# Substitutions in a minibinder against a Bacillota cupin

The starting design was a helical minibinder of 65 residues, set against strands and neighbouring loops of a cupin domain-containing protein from Bacillota. All structures and outcomes described here were predicted by computation, and none was tested experimentally.

Target sequence: MENEIVVTNKDKLDVQHKNEHPSYEYRKFEVPKTSEKSKFQIAFYEIPPNKSNYPFHYHLRDEEAFYIIKGKGLLKTCDSEILVQEGDVIVCPPTPQGVHMLTNIMSDENLVYIEFDITHYPEIIKYPNSDKIGIFEEEGKKAFYKSKSTVEYYTDE

Starting binder: MTPEEVDAIIERALRAEGSDIDLPDFFRRARRNVLRADELGWTDAEKVSVAQTLVRWAVEELARQ

Co-folded model of the target and the binder:
Amino acid sequence: MENEIVVTNKDKLDVQHKNEHPSYEYRKFEVPKTSEKSKFQIAFYEIPPNKSNYPFHYHLRDEEAFYIIKGKGLLKTCDSEILVQEGDVIVCPPTPQGVHMLTNIMSDENLVYIEFDITHYPEIIKYPNSDKIGIFEEEGKKAFYKSKSTVEYYTDE
Amino acid sequence: MTPEEVDAIIERALRAEGSDIDLPDFFRRARRNVLRADELGWTDAEKVSVAQTLVRWAVEELARQ
């Protein structure tokens, strides 16, 4: 029922498996929201060996936090790489300095983490390595554009 | 770990990828990360995997240009 306390476990959650690109793969176990208005998005993730969770990106509004439950990874950031392991917390601010990509460096084990996001709509996500932006007007409504597609304010007026 | 041992790990990772990487910058980054992994007590295999991951990232970035 909406607006009730949720208590759950990874073992009870449905899995969404995304494996559409050779470099990126995850299994996502999304925790039910307490209401449609809840901004708090929570999910467990399993990242297979040598795969990254998402392309290198940052949000303009959403702040993201990750807790590493099991395994070892390499976190790519704006100016450095950070080794992460079981017990570590990662917090990615909604700024260019929060740009990140998490890669499982294990050869034969999943990297397991839980993610907590404070979500916002509309939202814009930037992908510096592929020169793209994502516009997320509301949950489930998104589009991607090349950053170089800008026009002057009065173009075609 | 000695500098020579670190360099050997990095060279093995580079040979595995067979890439055209900007070597001075890559070696600086790889050394830093392998030494940090050593400080954290990661295994030799995990240190190699860190270097291999850095190589793959660099190769993928070059391919996008």
């Amino acid at each position: 029922m909406e607006n009730e306390i949720v208590v759950t476990n990874k073992d009870k959650l449905d899995v969404q498996h995304k494996n559409e690109h050779p470099s990126y793969e995850y299994r996502k176990f999304e925790v039910p929201k307490t209401s449609e208005k809840s901004k708090f998005q929570i999910a467990f993730y399993e990242i297979p060996p040598n795969k990254s969770n998402y392309p290198f990106h940052y949000h303009l509004r959403d702040e993201e936090a990750f807790y590493i439950i099991k395994g070892k990874g390499l976190l790519k950031t704006c100016d450095s790489e950070i080794l992460v392991q079981e017990g570590d917390v990662i917090v990615c601010p909604p700024t260019p300095q929060g740009v990140h990509m998490l890669t499982n460096i294990m050869s034969d084990e999943n990297l397991v983490y839980i993610e907590f996001d404070i979500t916002h709509y509309p939202e814009i996500i930037k992908y510096p390595n592929s020169d793209k932006i994502g516009i997320f007007e509301e949950e489930g409504k998104k589009a991607f554009y090349k950053s170089k597609s800008t026009v002057e304010y009065y173009t075609d007026e | 770990m000695t500098p020579e041992e670190v360099d050997a790990i990095i060279e093995r990772a580079l040979r595995a990828e067979g890439s055209d990487i900007d070597l001075p910058d890559f070696f600086r980054r790889a050394r830093r990360n392998v030494l940090r992994a050593d400080e954290l007590g990661w295994t030799d295999a995990e240190k190699v995997s860190v270097a291999q991951t850095l190589v793959r990232w660099a190769v993928e970035e070059l391919a996008r240009q």

From helix 2, the binder's Arg29, Arg32 and Asn33 made polar contacts with target Glu81, while Arg36 and Leu40 rested on target Leu83. In the following loop, Trp42 lay against target Lys72, Leu83 and Ile105. Helix 3 gathered Val50, Thr53, Leu54 and Trp57 around target Leu74, flanked by salt bridges from Glu46 and Glu61 to target Lys72 and Lys76, respectively.

Each mutant was compared with the template, the best design up to that point.

## W57F and E61V

The model indicated that W57F with E61V weakened the interface. In helix 3, Phe57 still covered target Leu74, Lys76 and Met101, but lost tryptophan's packing and hydrogen bond with Thr103. Binder Val61 could not replace glutamate's salt bridge to target Lys76. Either loss could have mattered.

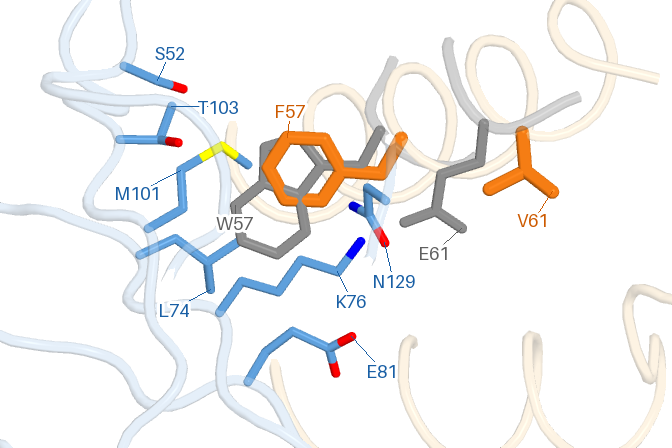
W57F and E61V near target Leu74, Lys76, Met101 and Thr103, with old side chains gray, new ones orange and target residues blue. Each close-up shows one of several predicted models, with close polar atoms joined by dashes; only those that persist from model to model count as bonds in the text.

## L40Y and T53I

The L40Y and T53I mutant behaved in prediction as an improved binder. Tyr40 in helix 2 rested on target Leu83, as leucine had. Ile53 in helix 3 kept target Leu74 and Thr103 and also reached Ile105, plausibly because a larger, nonpolar side chain suited that patch. Binder Trp57 and Glu60 lost hydrogen bonds to target Thr103 and Ser23. Neither substitution was tested alone, and both entered the template.

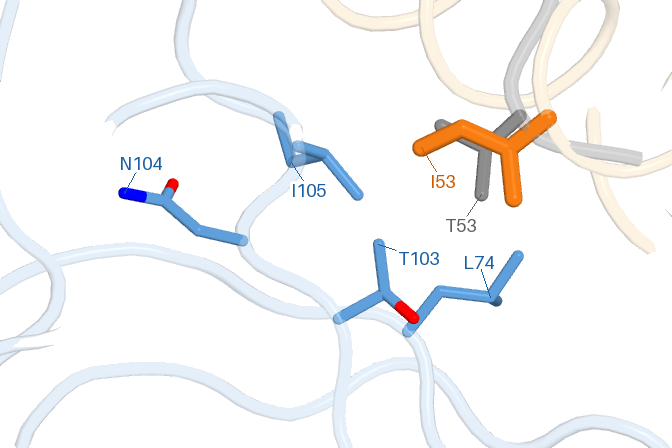
T53I beside target Leu74, Thr103 and Ile105.

## E46D and R64K

Computation placed E46D with R64K far below the template. Both helix 3 substitutions preserved charge. The shorter Asp46 retained the salt bridge to target Lys72 and contact with Ile105, but no longer packed against that lysine. Binder Lys64, like arginine, hydrogen-bonded to target Asn129. These modest changes did not readily explain so large a drop.

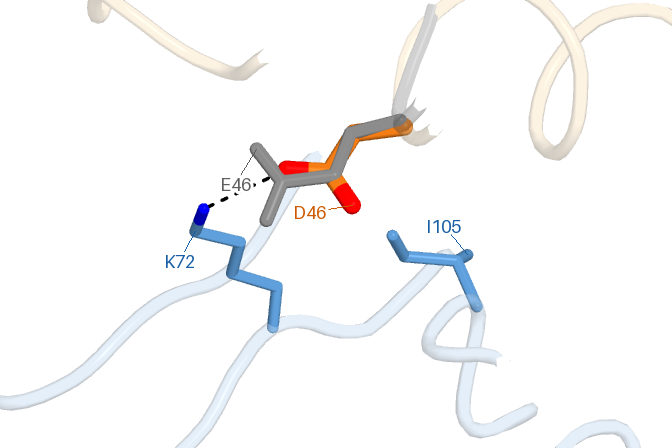
E46D beside target Lys72 and Ile105.

## A37R and Y40R

The mutant carrying A37R and Y40R was predicted to bind far less strongly than the template. Both arginines lay against target Leu83, which alanine had only grazed, and Arg40 added a hydrogen bond to target Gln85 and a salt bridge to Asp88. However, binder Arg32 lost its bridge to target Glu81. Crowding more positive charge onto helix 2, beside a hydrophobic residue, may have outweighed the gains.

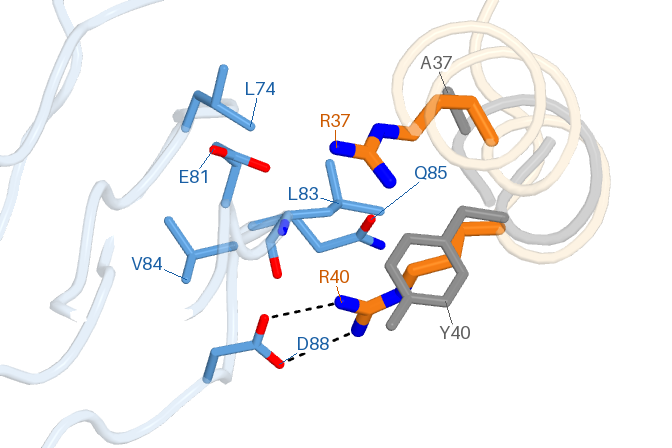
A37R and Y40R near target Leu83, Gln85 and Asp88.

## W42F and W57Q

W42F with W57Q left the binder's modelled hold looser than the template's. Phe42 preserved the loop's packing against target Lys72, Leu83 and Ile105, but lacked a ring nitrogen to hydrogen-bond with Gln85. Binder Gln57 only brushed target Leu74, Lys76 and Met101, a surface probably better served by tryptophan's broad ring.

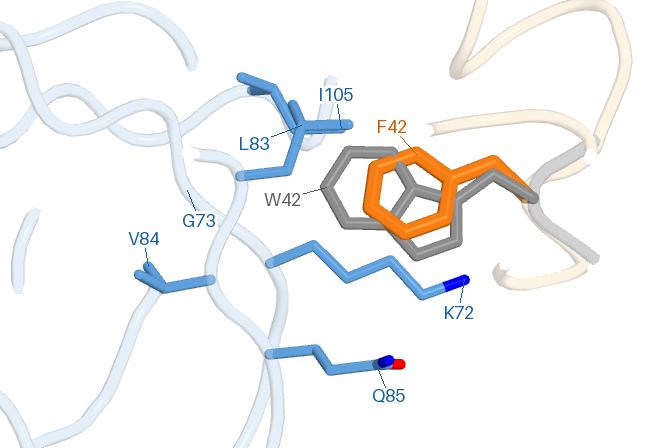
W42F among target Lys72, Leu83, Gln85 and Ile105.

## V50L and W57Q

Under V50L and W57Q, predicted affinity fell sharply. Binder Leu50 touched target Leu74 and Leu83 as valine had, while Gln57 traded aromatic packing for a hydrogen bond to target Thr103. Binder Ile53 lost target Leu74, and binder Arg32 its salt bridge. The previous mutant shared W57Q and suffered less, hinting that leucine fitted poorly here.

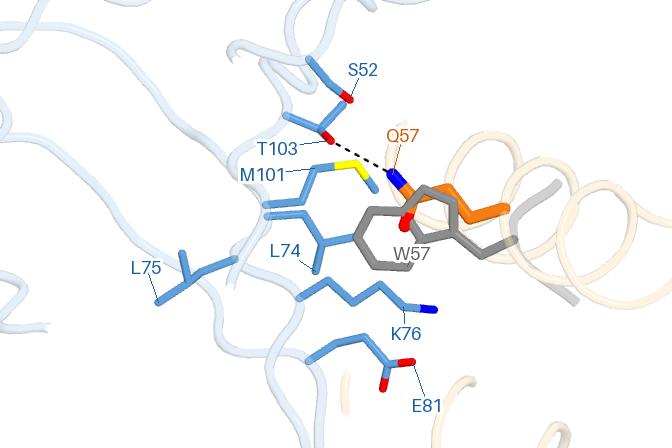
W57Q near target Leu74, Lys76, Met101 and Thr103.

## W42F, W57Q and Q65R

According to the model, W42F, W57Q and Q65R together weakened the interface. Again, Phe42 lost the hydrogen bond to target Gln85, and Gln57 gave up most of tryptophan's packing. At the binder's C-terminus, neither glutamine nor arginine made lasting contact, and Q65R brought no evident rescue.

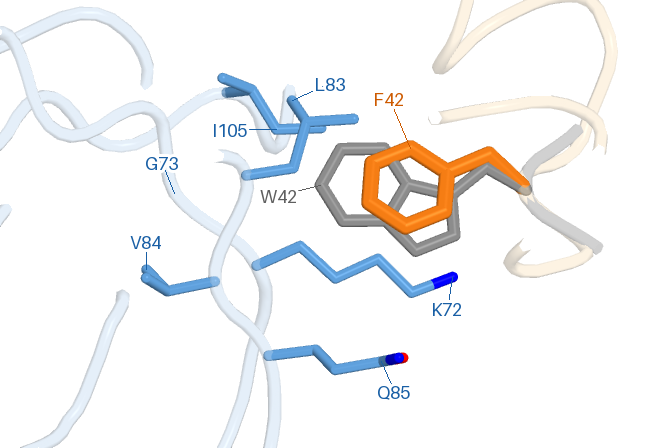
W42F beside target Lys72, Leu83, Gln85 and Ile105.

## W42Y and R64N

The W42Y and R64N mutant behaved as a severely compromised binder in the model. Tyr42 kept tryptophan's packing partners and the hydrogen bond to target Gln85, and Asn64 still engaged target Asn129. Binder Glu46 and Ser49 stopped packing against target Ile105, but other contacts formed, including a salt bridge from binder Glu61 to target Lys76. The contacts left the size of the loss unexplained.

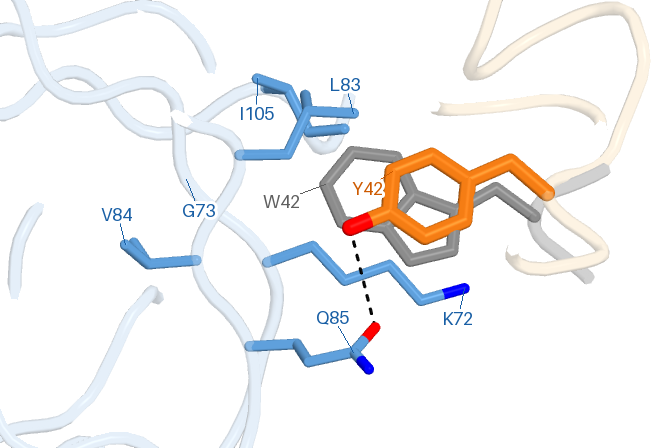
W42Y among target Lys72, Leu83, Gln85 and Ile105.

## R36Y and Y40N

The prediction put R36Y with Y40N below the template. In helix 2, Tyr36 maintained contact with target Leu83, whereas the small, polar Asn40 left it and merely skimmed Gln85. Binder Arg32 and Asn33 also lost their bonds to target Glu81, suggesting that the helix was less well seated.

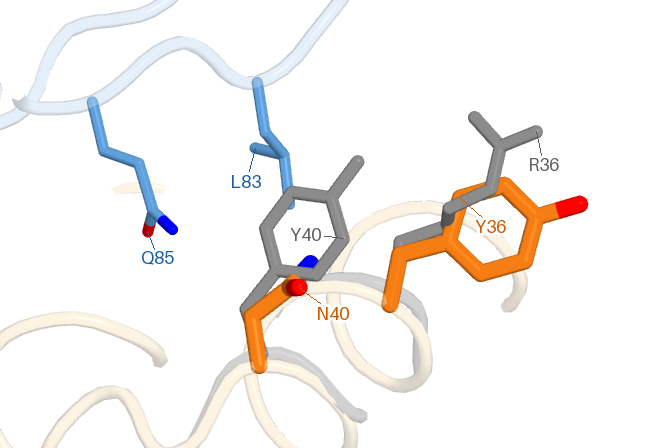
R36Y and Y40N beside target Leu83 and Gln85.

## R29N, E46Y and V50F

With R29N, E46Y and V50F, the binder was expected to bind far less strongly than the template. It could not be placed reliably on the target, so its new contacts were unknown. The substitutions removed the charges that had paired with target Glu81 and Lys72, and put a bulky ring where valine had fitted against target Leu74 and Leu83. Any of these could have contributed.

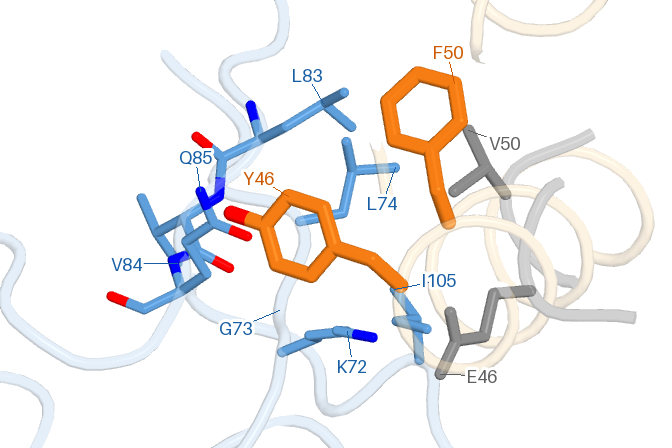
E46Y and V50F laid onto the template's pose, near target Lys72, Leu74, Leu83 and Ile105.

## Y40L and Q52R

Y40L with Q52R loosened the predicted hold on the target. The restored Leu40 still met target Leu83, and position 52 in helix 3 had no stable contact before or after. Tyrosine may have covered target Leu83 better, although the contacts showed no difference.

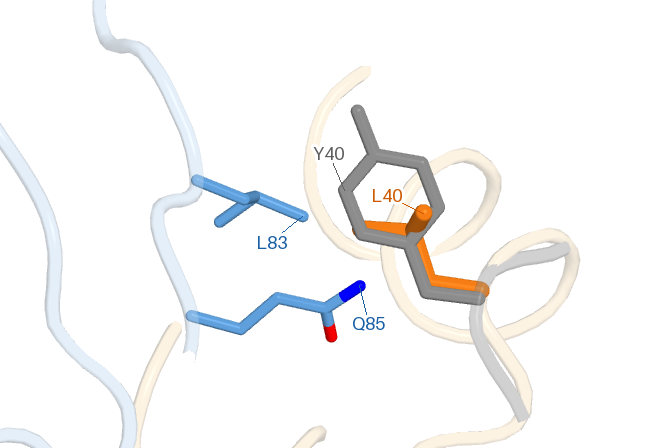
Y40L beside target Leu83 and Gln85.

## R29H, W42N and L54H

Under R29H, W42N and L54H, computed affinity dropped steeply. Binder His29 lost arginine's salt bridge to target Glu81, and Asn42 scarcely reached the surface that tryptophan had covered. Binder His54 kept target Glu81 but lost Leu74, from which binder Ile53 also withdrew. Charge pairing and hydrophobic packing probably both suffered.

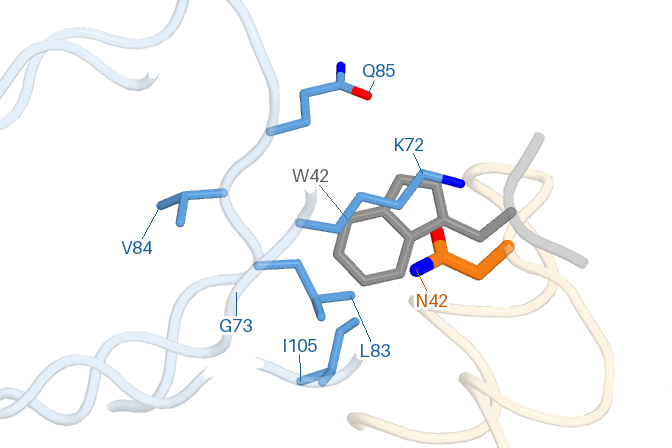
W42N near target Lys72, Leu83, Gln85 and Ile105.

## R36Y and L54Y

The model found that R36Y with L54Y greatly weakened the interface. Binder Tyr54 kept leucine's contacts with target Leu74 and Glu81 and added a hydrogen bond to the latter, while Tyr36 only grazed target Leu83. Binder Arg32 lost its bridge to target Glu81, and Asn33 shifted its bond to that residue's backbone. The larger Tyr54 may have disturbed this polar network.

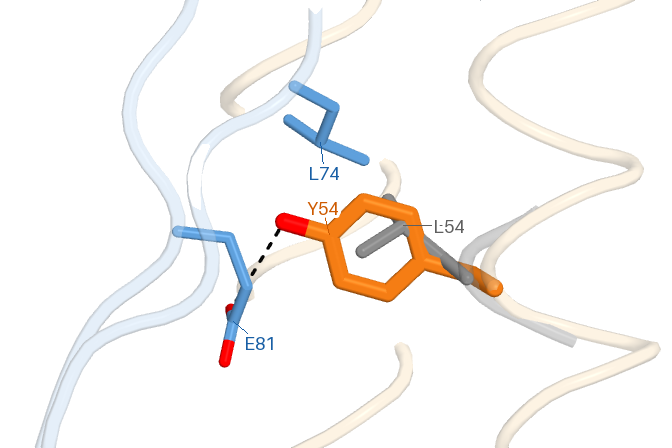
L54Y beside target Leu74 and Glu81.

## L23D, D38F and Q52R

The L23D, D38F and Q52R mutant emerged from the calculation as an improved binder. These positions, in a loop, helix 2 and helix 3 respectively, made no lasting target contact before or after. Binder Arg29 gained packing against target Glu81, but that hardly explained the result, and an indirect effect on shape or charge was possible. Q52R had also appeared in a poorer mutant, and no substitution could be credited individually. All three joined the template.

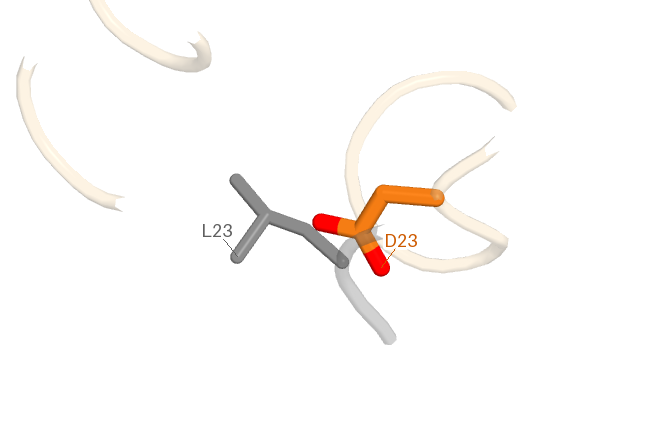
L23D, with no target residue close enough to be drawn.

## V50Y and E61A

Modelling placed V50Y with E61A far below the new template and yielded no trustworthy bound arrangement. Binder Glu61 had no persistent contact in the template, whereas Val50 sat against target Leu74 and Leu83. Crowding by tyrosine was therefore the likelier cause, consistent with the mutants carrying leucine or phenylalanine there.

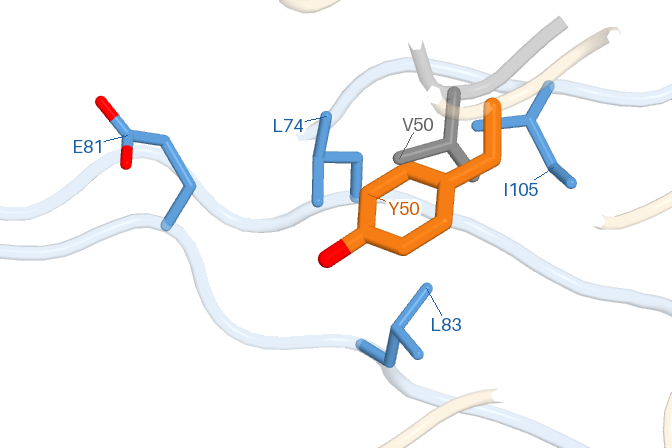
V50Y near target Leu74, Glu81, Leu83 and Ile105.

## E46K and E61V

The E46K and E61V mutant was predicted to bind less strongly than the template. Binder Lys46 still lay against target Lys72 and Ile105, but reversing the charge removed the salt bridge. Position 61 made no stable contact either way, so the lost pairing was the more plausible explanation.

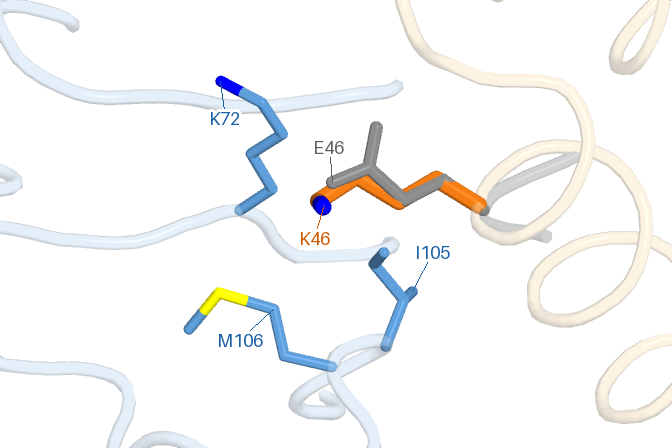
E46K beside target Lys72, Ile105 and Met106.

## R29E and A37M

Under R29E and A37M, modelled affinity went down. Binder Arg29 had paired with target Glu81 and hydrogen-bonded to the backbone of Asp79. Glu29 instead brought a negative charge close to target Glu81, which also lost its salt bridge to binder Arg32 and its hydrogen bond to Asn33. Binder Met37 packed against target Leu83 more fully than alanine, apparently without compensating.

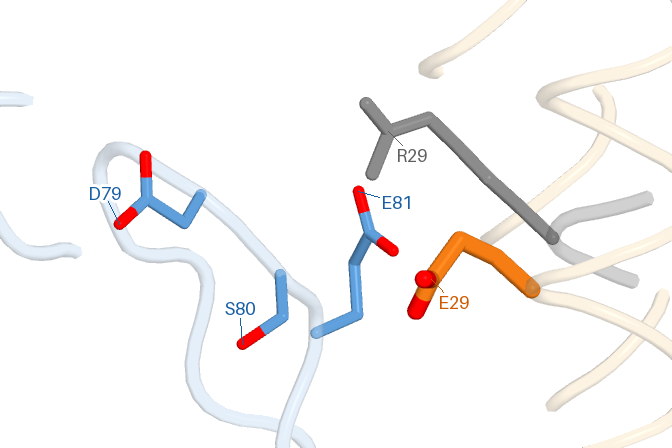
R29E near target Asp79, Ser80 and Glu81.

## The final design and what the target wants

The best design carried L23D, D38F, L40Y, Q52R and T53I. It was predicted to be far better than the starting design, with a confidently modelled interface.

Final binder: MTPEEVDAIIERALRAEGSDIDDPDFFRRARRNVLRAFEYGWTDAEKVSVARILVRWAVEELARQ

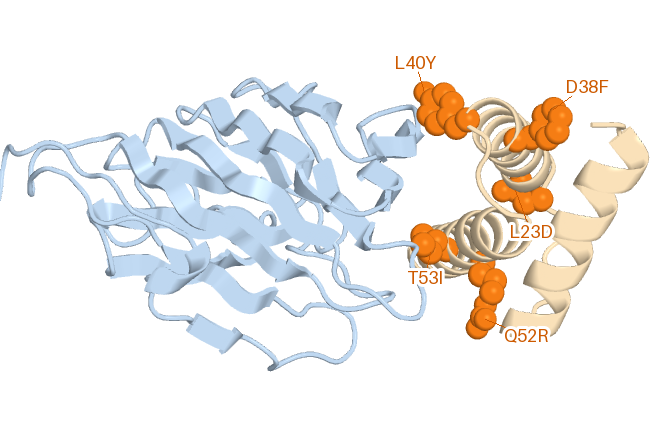
The final complex, with the target pale blue, the binder pale orange and side chains that differ from the start as orange spheres.

The predictions favored hydrophobic coverage of target Leu74, Leu83 and Ile105. On the binder, that meant a compact Val50, aliphatic Ile53 and Leu54, and broad aromatic rings at Tyr40, Trp42 and Trp57. Around this core they favored complementary polar groups: binder Arg29, Arg32 and Asn33 facing target Glu81, and binder Glu46 facing target Lys72. Binder Arg64, beside target Asn129, also seemed worth keeping.

Because substitutions always came in groups, these preferences remain inferences. The predictions argued against enlarging position 50, shrinking either interface tryptophan, reversing the charge at 29 or 46, and putting strongly polar side chains over the hydrophobic patch. An added hydrogen bond or salt bridge did not make up for disturbing that packing or the network around target Glu81.